# Editing an antibody Fv against the Pescadillo BRCT domain

The target was the BRCT domain of the Pescadillo homolog from Nematostella vectensis.

Target sequence: RLKNLFSECKVFLSREVPRETLVFMIRSFGGQVSWDVSTAIGATFAETDESITHQIVDRPSQGHQFLSRYYIQPQWVADSINQGKLLPVEEYFP

Starting Fv, numbered sequentially along each chain: VH: QVQLVQSGAEVKKPGASVKVSCKASGYNFKYLATNWMRQAPGQGLEWMGWIFAAWRQSKYADKFQGRVTFTLDTSISTAYMELSRLRSDDTAVYYCARAKLRSLELDYWGQGTLVTVSS VL: DVVMTQSPLSLPVTLGQPASISCRSSQSFDSKYQRDKFHWYLQKPGQSPQLLIYKASKRFSGVPDRFSGSGSGTDFTLKISRVEAEDVGVYYCMQALQEPFTFGQGTKLEIK

A model of the two together, with the target as the first chain:
């Protein structure tokens, strides 16, 4: 059972990524997820929250500010679900 | 084996600048940030900021903003810290250390560089 | 800024006896994510600091199992079950919860 796959993940979605699909996937497997409040209702934490563990991005190195999180491509989420484990992040760096 | 090797001790007069190097080996320098700390004689540790090659970005503690500059030479896996307009209270041992991403523990440190500022 | 306050600042200990060092934070570490950003360092005489305990409770490579870390919220503790001569130095707690990253004042452990 994978319902807790993302239970230790607090994920921030950048503007360019497919928010609805990623929110569904992350929450379905026990993760916390938010986005910039200016883009949609329902945000629960801001990009400046230093407890964020992962930020999902689709562009190389622009606007990365926090060493406290990994900046990774959306594919990491789906591939981790498909393999039933959190995959190494290095292959998903933008 | 992970190693950070710093440049040698410096003696400077007030108003001068100093540039300390930190050469990394044994890991992929691009993907772990280099942090800088200093320690005045007999005192505790003070964080100065970091530089991260993968993002081509630096952050500086507010106390040093405007006087410190971090640079990199990725071809030789070396970070640099330059501190300008030196004062006598900048006398300290300066350390580089690498930080792991996310949890940011400083797992390997350079040997330290003593910078003495005296007239 | 997050203030890290250590006690005691000076800790004379008899060889073979236990030692305990406290670190109190002005900000609370309420989640595992937050506690993962709390670390301990040892600076032996004449040396650079070295990582001792990371993520509040994990021993770094090569650190003997007589060292243990624990804590949550605002209070963290480093314990040494039996002090040896090689344990002499200054112990620092550190938070990377938010910038600027800050250290405690240091606890100087000495053999009496």
């Amino acid at each position: 059972r994978l319902k807790n796959l993302f239970s230790e993940c607090k994920v921030f979605l950048s503007r360019e990524v497919p928010r609805e699909t990623l929110v569904f996937m992350i929450r379905s497997f026990g993760g916390q997820v938010s986005w910039d409040v200016s883009t949609a209702i329902g945000a629960t934490f801001a990009e400046t929250d230093e407890s964020i563990t992962h930020q999902i991005v689709d562009r190389p190195s622009q606007g990365h500010q926090f060493l406290s999180r990994y900046y990774i491509q959306p594919q990491w989420v789906a591939d981790s679900i498909n393999q039933g484990k959190l995959l190494p992040v290095e292959e998903y760096f933008p | 084996q992970v190693q950070l090797v710093q440049s040698g001790a410096e003696v400077k007069k007030p108003g001068a600048s100093v540039k300390v190097s930190c050469k990394a080996s044994g890991y992929n320098f691009k993907y772990l940030a280099t942090n800088w700390m200093r320690q005045a004689p007999g005192q505790g540790l003070e964080w100065m900021g970091w530089i991260f090659a993968a993002w081509r970005q630096s952050k500086y503690a507010d106390k040093f903003q405007g006087r410190v500059t971090f640079t990199l030479d990725t071809s030789i896996s070396t970070a640099y810290m330059e501190l300008s307009r030196l004062r006598s209270d900048d006398t300290a041992v300066y350390y580089c250390a690498r930080a792991k991403l996310r949890s940011l523990e400083l797992d390997y440190w350079g040997q330290g560089t003593l910078v003495t500022v005296s007239s | 800024d997050v203030v890290m306050t250590q006690s005691p600042l000076s800790l004379p200990v008899t060889l073979g006896q236990p030692a305990s060092i406290s670190c109190r934070s002005s900000q609370s570490f309420d989640s595992k994510y937050q506690r993962d950003k709390f670390h301990w360092y040892l600076q032996k005489p004449g040396q650079s600091p070295q990582l001792l305990i990371y993520k509040a409770s994990k021993r770094f490579s090569g650190v003997p199992d007589r060292f243990s870390g624990s804590g949550s919220g605002t209070d963290f503790t480093l314990k040494i079950s039996r002090v040896e001569a090689e344990d002499v130095g200054v112990y620092y707690c550190m938070q990377a919860l938010q910038e600027p990253f800050t250290f405690g004042q240091g606890t100087k452990l000495e053999i009496k």

All structures and outcomes here were predicted by a model, and none was tested by experiment.

## Heavy CDR-H2, heavy CDR-H3 and light CDR-L3

The first design carried heavy S58A, at a CDR-H2 serine with no consistent target contact. Predicted affinity stayed level with that of the parent, meaning the best design so far, which here was the starting Fv. The alanine made no consistent contact either, and neighbouring heavy Q57 lost its hydrogen bond to the backbone of target H64, apparently at little cost. The edit was not kept.

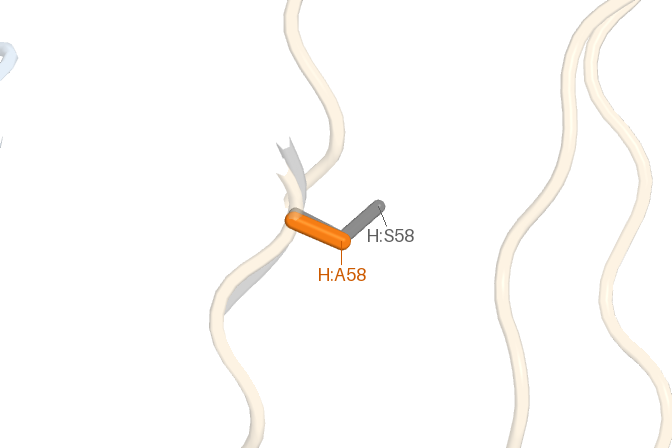
Heavy S58A is shown with the old side chain in gray and the new one in orange, with no target residue (blue in other close-ups) near enough to draw. Throughout, dashed lines are the polar contacts of just the one model drawn; only those that persist from model to model count as bonds in the text.

Heavy L104D replaced a CDR-H3 leucine that lay against target L67 and S68. By the model, this design was less likely to bind, so the leucine stayed. No reliable placement emerged for the aspartate variant. A plausible reason is that a charged group pays to shed its water and gains little in return beside a hydrophobic side chain such as target L67.

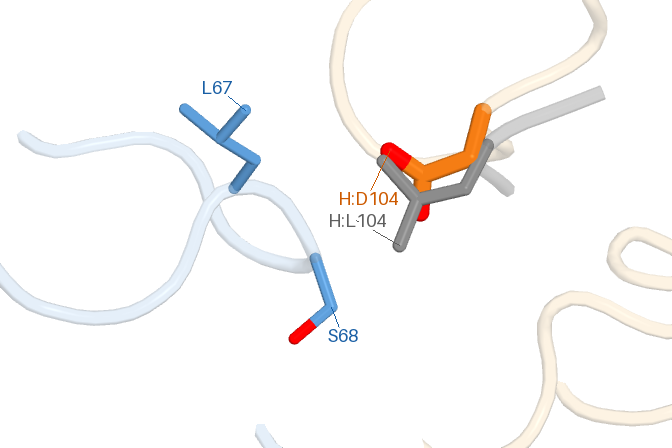
Heavy L104D is shown beside target L67 and S68.

In the same loop, heavy L101F changed a leucine that rested on target Y70. Predicted affinity fell, and the parent stood. The model could not settle on a bound arrangement, leaving the new contacts unknown. Since both residues are hydrophobic, the trouble may have been the size and flat shape of the ring.

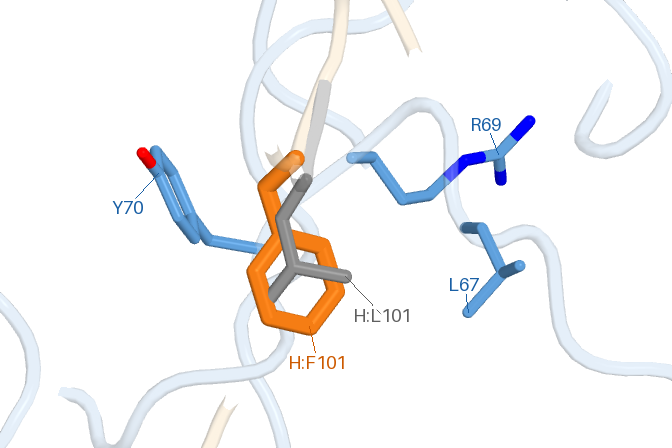
Heavy L101F is shown with target L67, R69 and Y70.

Light Q98N shortened a CDR-L3 glutamine that only grazed target E50. The model rated the design about as likely to bind as the parent, and it was set aside. Asparagine grazed the same residue, which suggests that the reach of this peripheral amide mattered little.

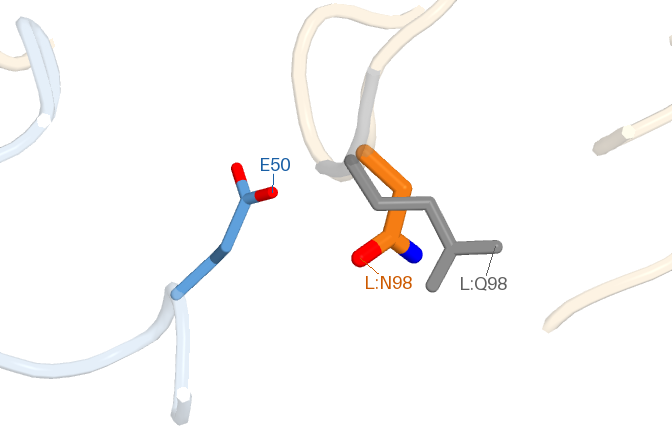
Light Q98N is shown near target E50.

Heavy A54N altered a CDR-H2 alanine in faint contact with target S61. Predicted affinity rose, and this design became the parent. The asparagine had no lasting contact with the target, so the contacts did not explain the gain.

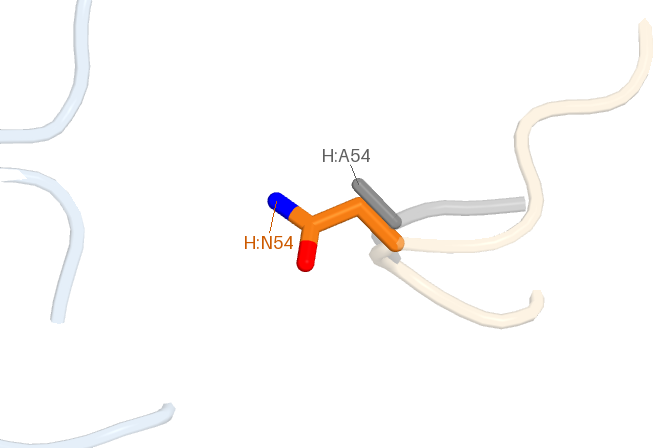
Heavy A54N is shown with no target residue close enough to draw.

## Around target L67 and Y70

Heavy W50M exchanged a CDR-H2 tryptophan that pressed against target L67. The design was far less likely to bind, by the model, and was dropped. Its bound structure was too uncertain to read contacts from. Methionine is hydrophobic but thin and flexible, and it probably could not replace the broad, rigid surface that the indole ring offered to the target leucine.

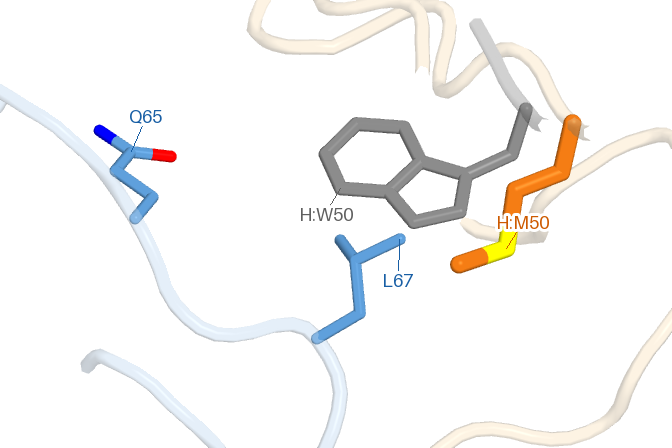
Heavy W50M is shown with target Q65 and L67.

At the base of CDR-H3, heavy A99L enlarged an alanine that had no regular target contact. Predicted affinity rose sharply, and the edit joined heavy A54N in the parent. The leucine itself only brushed target L67, but the interface changed around it. Heavy L101 now reached target L67, heavy Y31 met target E90, and heavy Q57 formed a hydrogen bond to target Q65. Meanwhile heavy A33 came away from target L67, and heavy W55 gave up its packing and hydrogen bond with target H64. The larger side chain may have filled space beneath the loops and changed how they sat on the target, an indirect way for an edit to help.

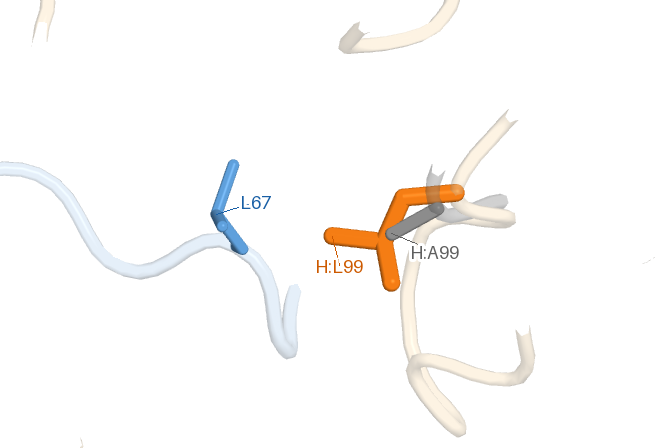
Heavy A99L is shown next to target L67.

Heavy R102P replaced a CDR-H3 arginine that lay along target T53, R69 and Y70. That arginine also made a hydrogen bond to the backbone of target S68, while its own backbone paired with that of target L67. A steep fall in predicted affinity followed, and the parent was retained. The model gave no dependable structure for the complex. Proline lacks a backbone NH and restricts the shape of a loop, so it may have disrupted the backbone pairing as well as removing the long side chain.

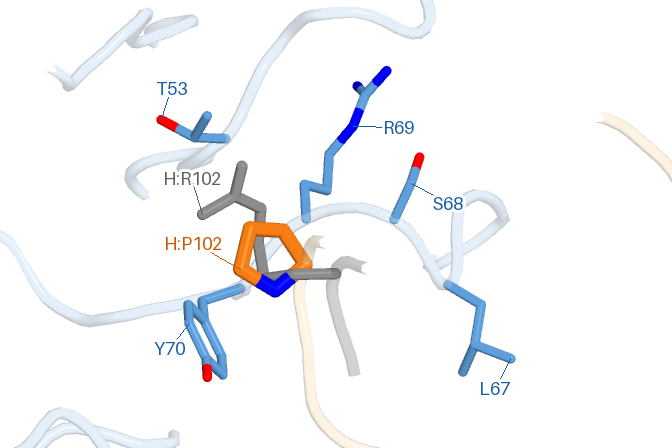
Heavy R102P is shown among target T53, L67, S68, R69 and Y70.

Heavy R102F changed the same arginine, with the same set of contacts. By the model, the design was much less likely to bind, and arginine stayed. Phenylalanine preserved the backbone bond to target L67 and the packing against target R69 and Y70, but lost the contact with target T53 and the bond to target S68. The Fv also shifted. Heavy Y31 left target E90 and F93, and heavy Q57 lost its bond to target Q65. In exchange, heavy W55 met target H64, heavy L104 met target S68, and light K32 gained a backbone hydrogen bond with target E8. Taken together, the two substitutions suggest that backbone pairing was not enough, and that the reach and polar tip of arginine helped to position the Fv.

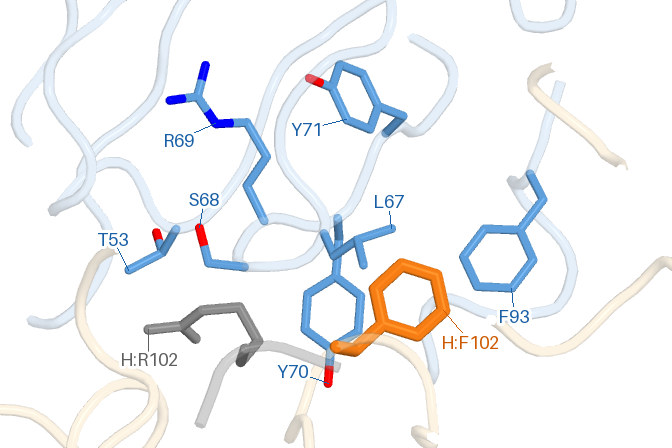
Heavy R102F is shown with target T53, L67, S68, R69, Y70, Y71 and F93.

## Heavy CDR-H2 and target Q65 to Y71

Heavy F52W enlarged a phenylalanine that sat against target L67. Predicted affinity declined, so the edit was discarded. The tryptophan touched target Q65, F66, L67 and Y71, and heavy Q57 gained packing against target Q65. However, heavy W55 moved off target F66 and L67 and onto target P60 and P94. The new ring seems to have displaced its neighbour from a favourable site, showing how one residue can gain contacts at the expense of the whole interface.

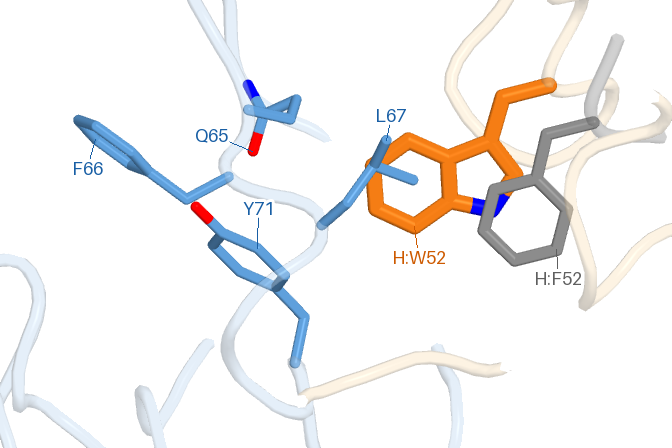
Heavy F52W is shown against target Q65, F66, L67 and Y71.

Heavy W55L replaced the tryptophan that spanned target Q65, F66, L67 and Y71. The model judged binding far less likely, and the parent was unchanged. Leucine reached only target Q65, and the hydrogen bond from heavy Q57 to that residue disappeared. The smaller side chain was probably unable to cover this largely hydrophobic and aromatic patch.

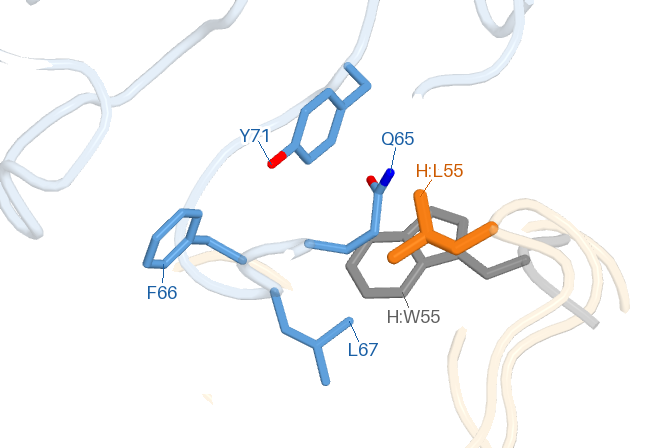
Heavy W55L is shown with target Q65, F66, L67 and Y71.

Heavy N54S revisited the asparagine introduced earlier, which in this parent just skimmed target F93. Predicted affinity was essentially unchanged, and asparagine was kept. Serine skimmed the same residue, so either small polar side chain appeared to suit the position.

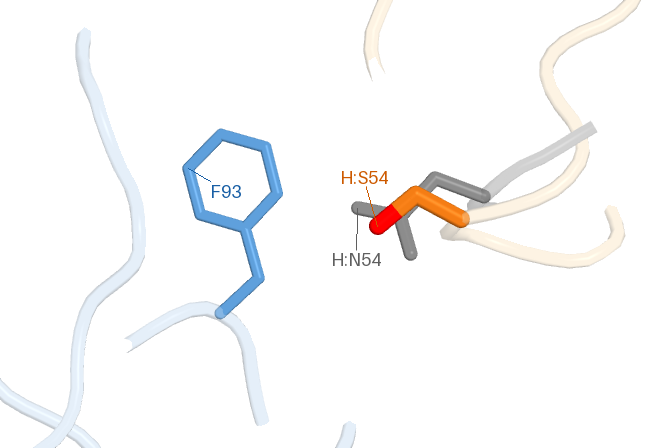
Heavy N54S is shown near target F93.

## The CDR1 loops and their neighbours

In CDR-H1, heavy Y31D replaced a tyrosine that leaned on target E90 and F93. This lowered predicted affinity and was not carried forward. Aspartate still touched both residues, although heavy Q57 lost its hydrogen bond to target Q65. A negative charge beside target E90, together with the loss of a ring against target F93, could account for the decline.

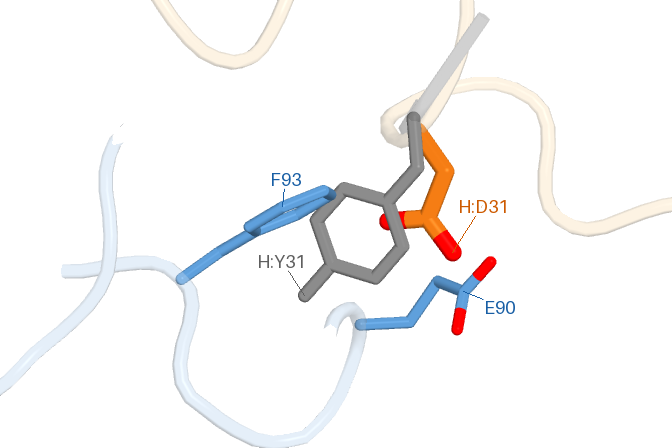
Heavy Y31D is shown beside target E90 and F93.

Light Y33R changed a CDR-L1 tyrosine that, in this parent, rested against target S51. Predicted affinity dropped steeply, and the tyrosine stayed. The arginine touched target K10, S51 and T53, bringing its positive charge close to that of the lysine. Repulsion between them probably outweighed any benefit from the added packing.

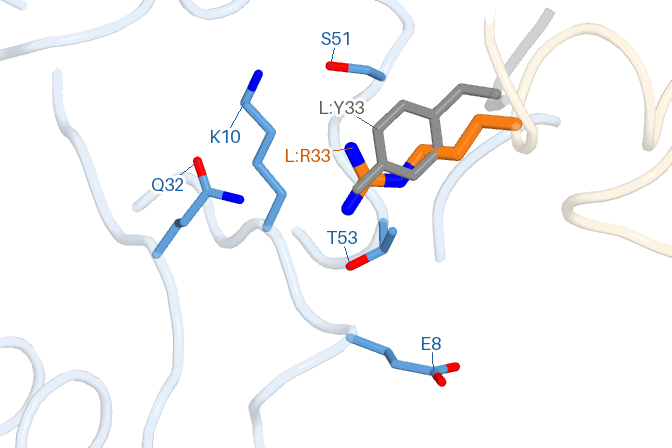
Light Y33R is shown with target E8, K10, Q32, S51 and T53.

Heavy A33P altered a CDR-H1 alanine that had been without a stable target contact since heavy A99L. By the model, the design was more likely to bind, and it became the parent. The proline made only glancing contact with target L67. It may have stiffened the loop in a useful shape or filled a little space near that leucine, though so light a contact left the cause uncertain.

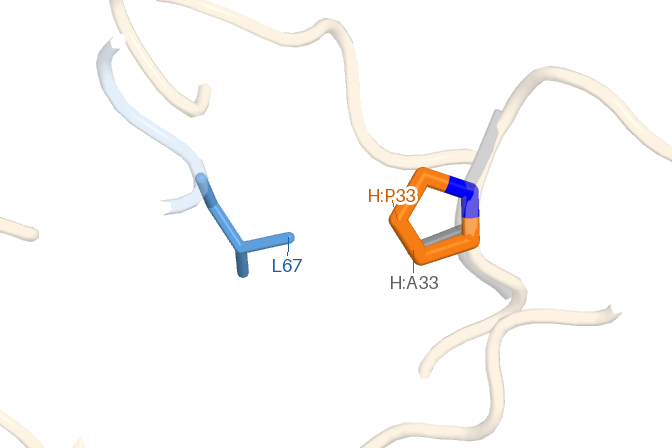
Heavy A33P is shown next to target L67.

Heavy Y31H returned to the tyrosine lying against target E90 and F93. Predicted affinity held about steady, and the parent kept its tyrosine. Histidine maintained both contacts. Set beside the aspartate result, this suggests that the site accepted different aromatic rings more readily than a short acidic side chain.

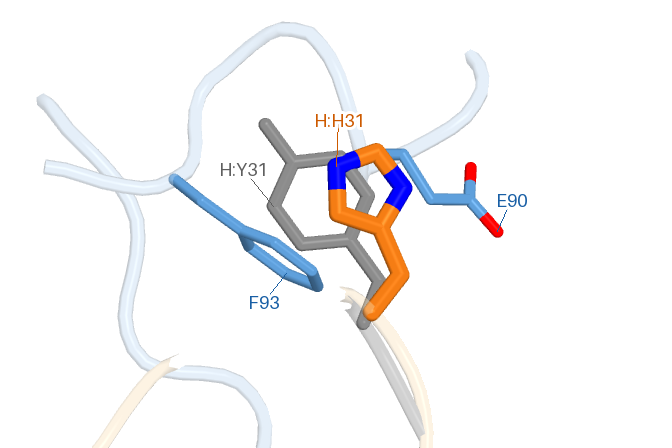
Heavy Y31H is shown with target E90 and F93.

Light L97I swapped a CDR-L3 leucine with no persistent target contact for its isomer. The modelled likelihood of binding hardly moved, and the edit was left out. Isoleucine did not engage the target either, which probably explained why the different branching had so little effect.

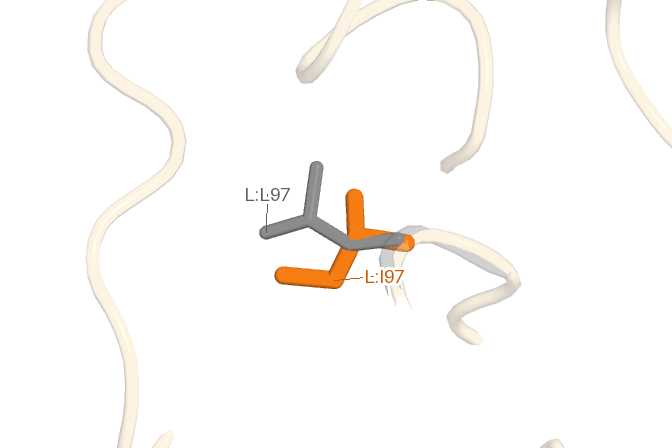
Light L97I is shown with no target residue near enough to include.

Heavy W55N put a small amide in place of the CDR-H2 tryptophan covering target Q65, F66, L67 and Y71. Predicted affinity fell, so the tryptophan remained. Asparagine touched only target Q65, with which it formed a hydrogen bond. Heavy P33 also settled against target L67, and heavy Q57 bonded to the backbone of target G63. As with leucine, uncovering the aromatic patch was the likely cost. The new contacts may have softened the loss, although the two edits were made on different parents.

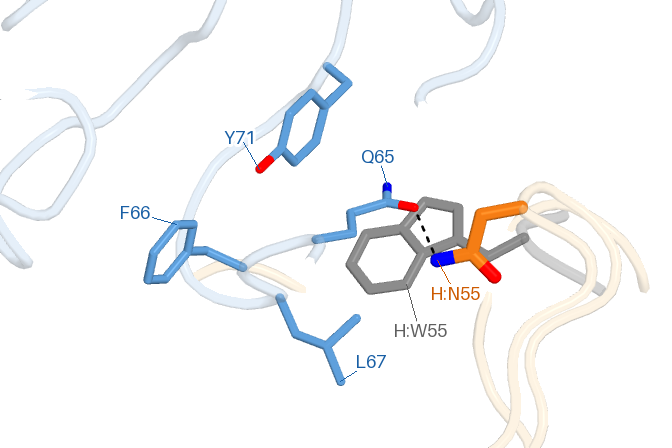
Heavy W55N is shown beside target Q65, F66, L67 and Y71.

## The whole interface

The best design overall was heavy A33P+A54N+A99L, with the light chain unchanged. By the model, it was far more likely to bind than the starting Fv, and its interface was predicted with confidence.

Final Fv: VH: QVQLVQSGAEVKKPGASVKVSCKASGYNFKYLPTNWMRQAPGQGLEWMGWIFANWRQSKYADKFQGRVTFTLDTSISTAYMELSRLRSDDTAVYYCARLKLRSLELDYWGQGTLVTVSS VL: DVVMTQSPLSLPVTLGQPASISCRSSQSFDSKYQRDKFHWYLQKPGQSPQLLIYKASKRFSGVPDRFSGSGSGTDFTLKISRVEAEDVGVYYCMQALQEPFTFGQGTKLEIK

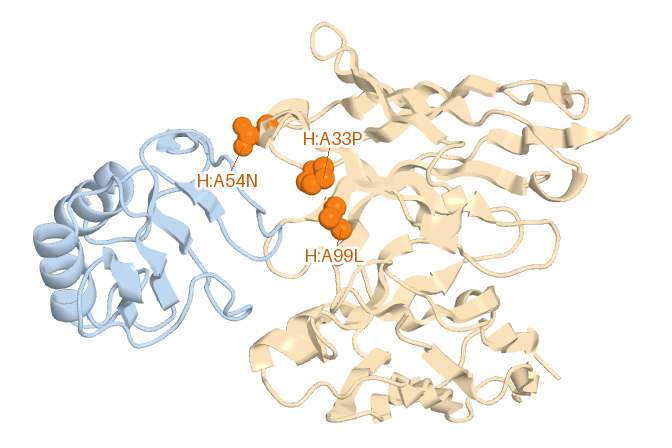
The final complex is shown with the target in pale blue, the binder in pale orange and the side chains that differ from the start as orange spheres.

The predictions favoured a binder that surrounded target L67 with hydrophobic side chains: the rings of heavy W50, F52 and W55, and the leucines at heavy 101 and 104. Tryptophan at heavy 55 extended that cover over target Q65, F66 and Y71. Arginine was preferred at heavy 102, where it combined hydrogen bonds to the target backbone with packing against target T53, R69 and Y70. At the edges, the model favoured an aromatic ring at heavy 31, against target E90 and F93, and tyrosine over arginine at light 33.

The predicted gains came from positions with little direct contact: leucine at heavy 99 above all, then proline at heavy 33 and a small polar residue at heavy 54. The predictions argued against shrinking the tryptophans at heavy 50 and 55, enlarging heavy F52 or L101, or putting proline or phenylalanine at heavy 102. They also disfavoured an acidic side chain beside target L67 or E90, and a basic one beside target K10.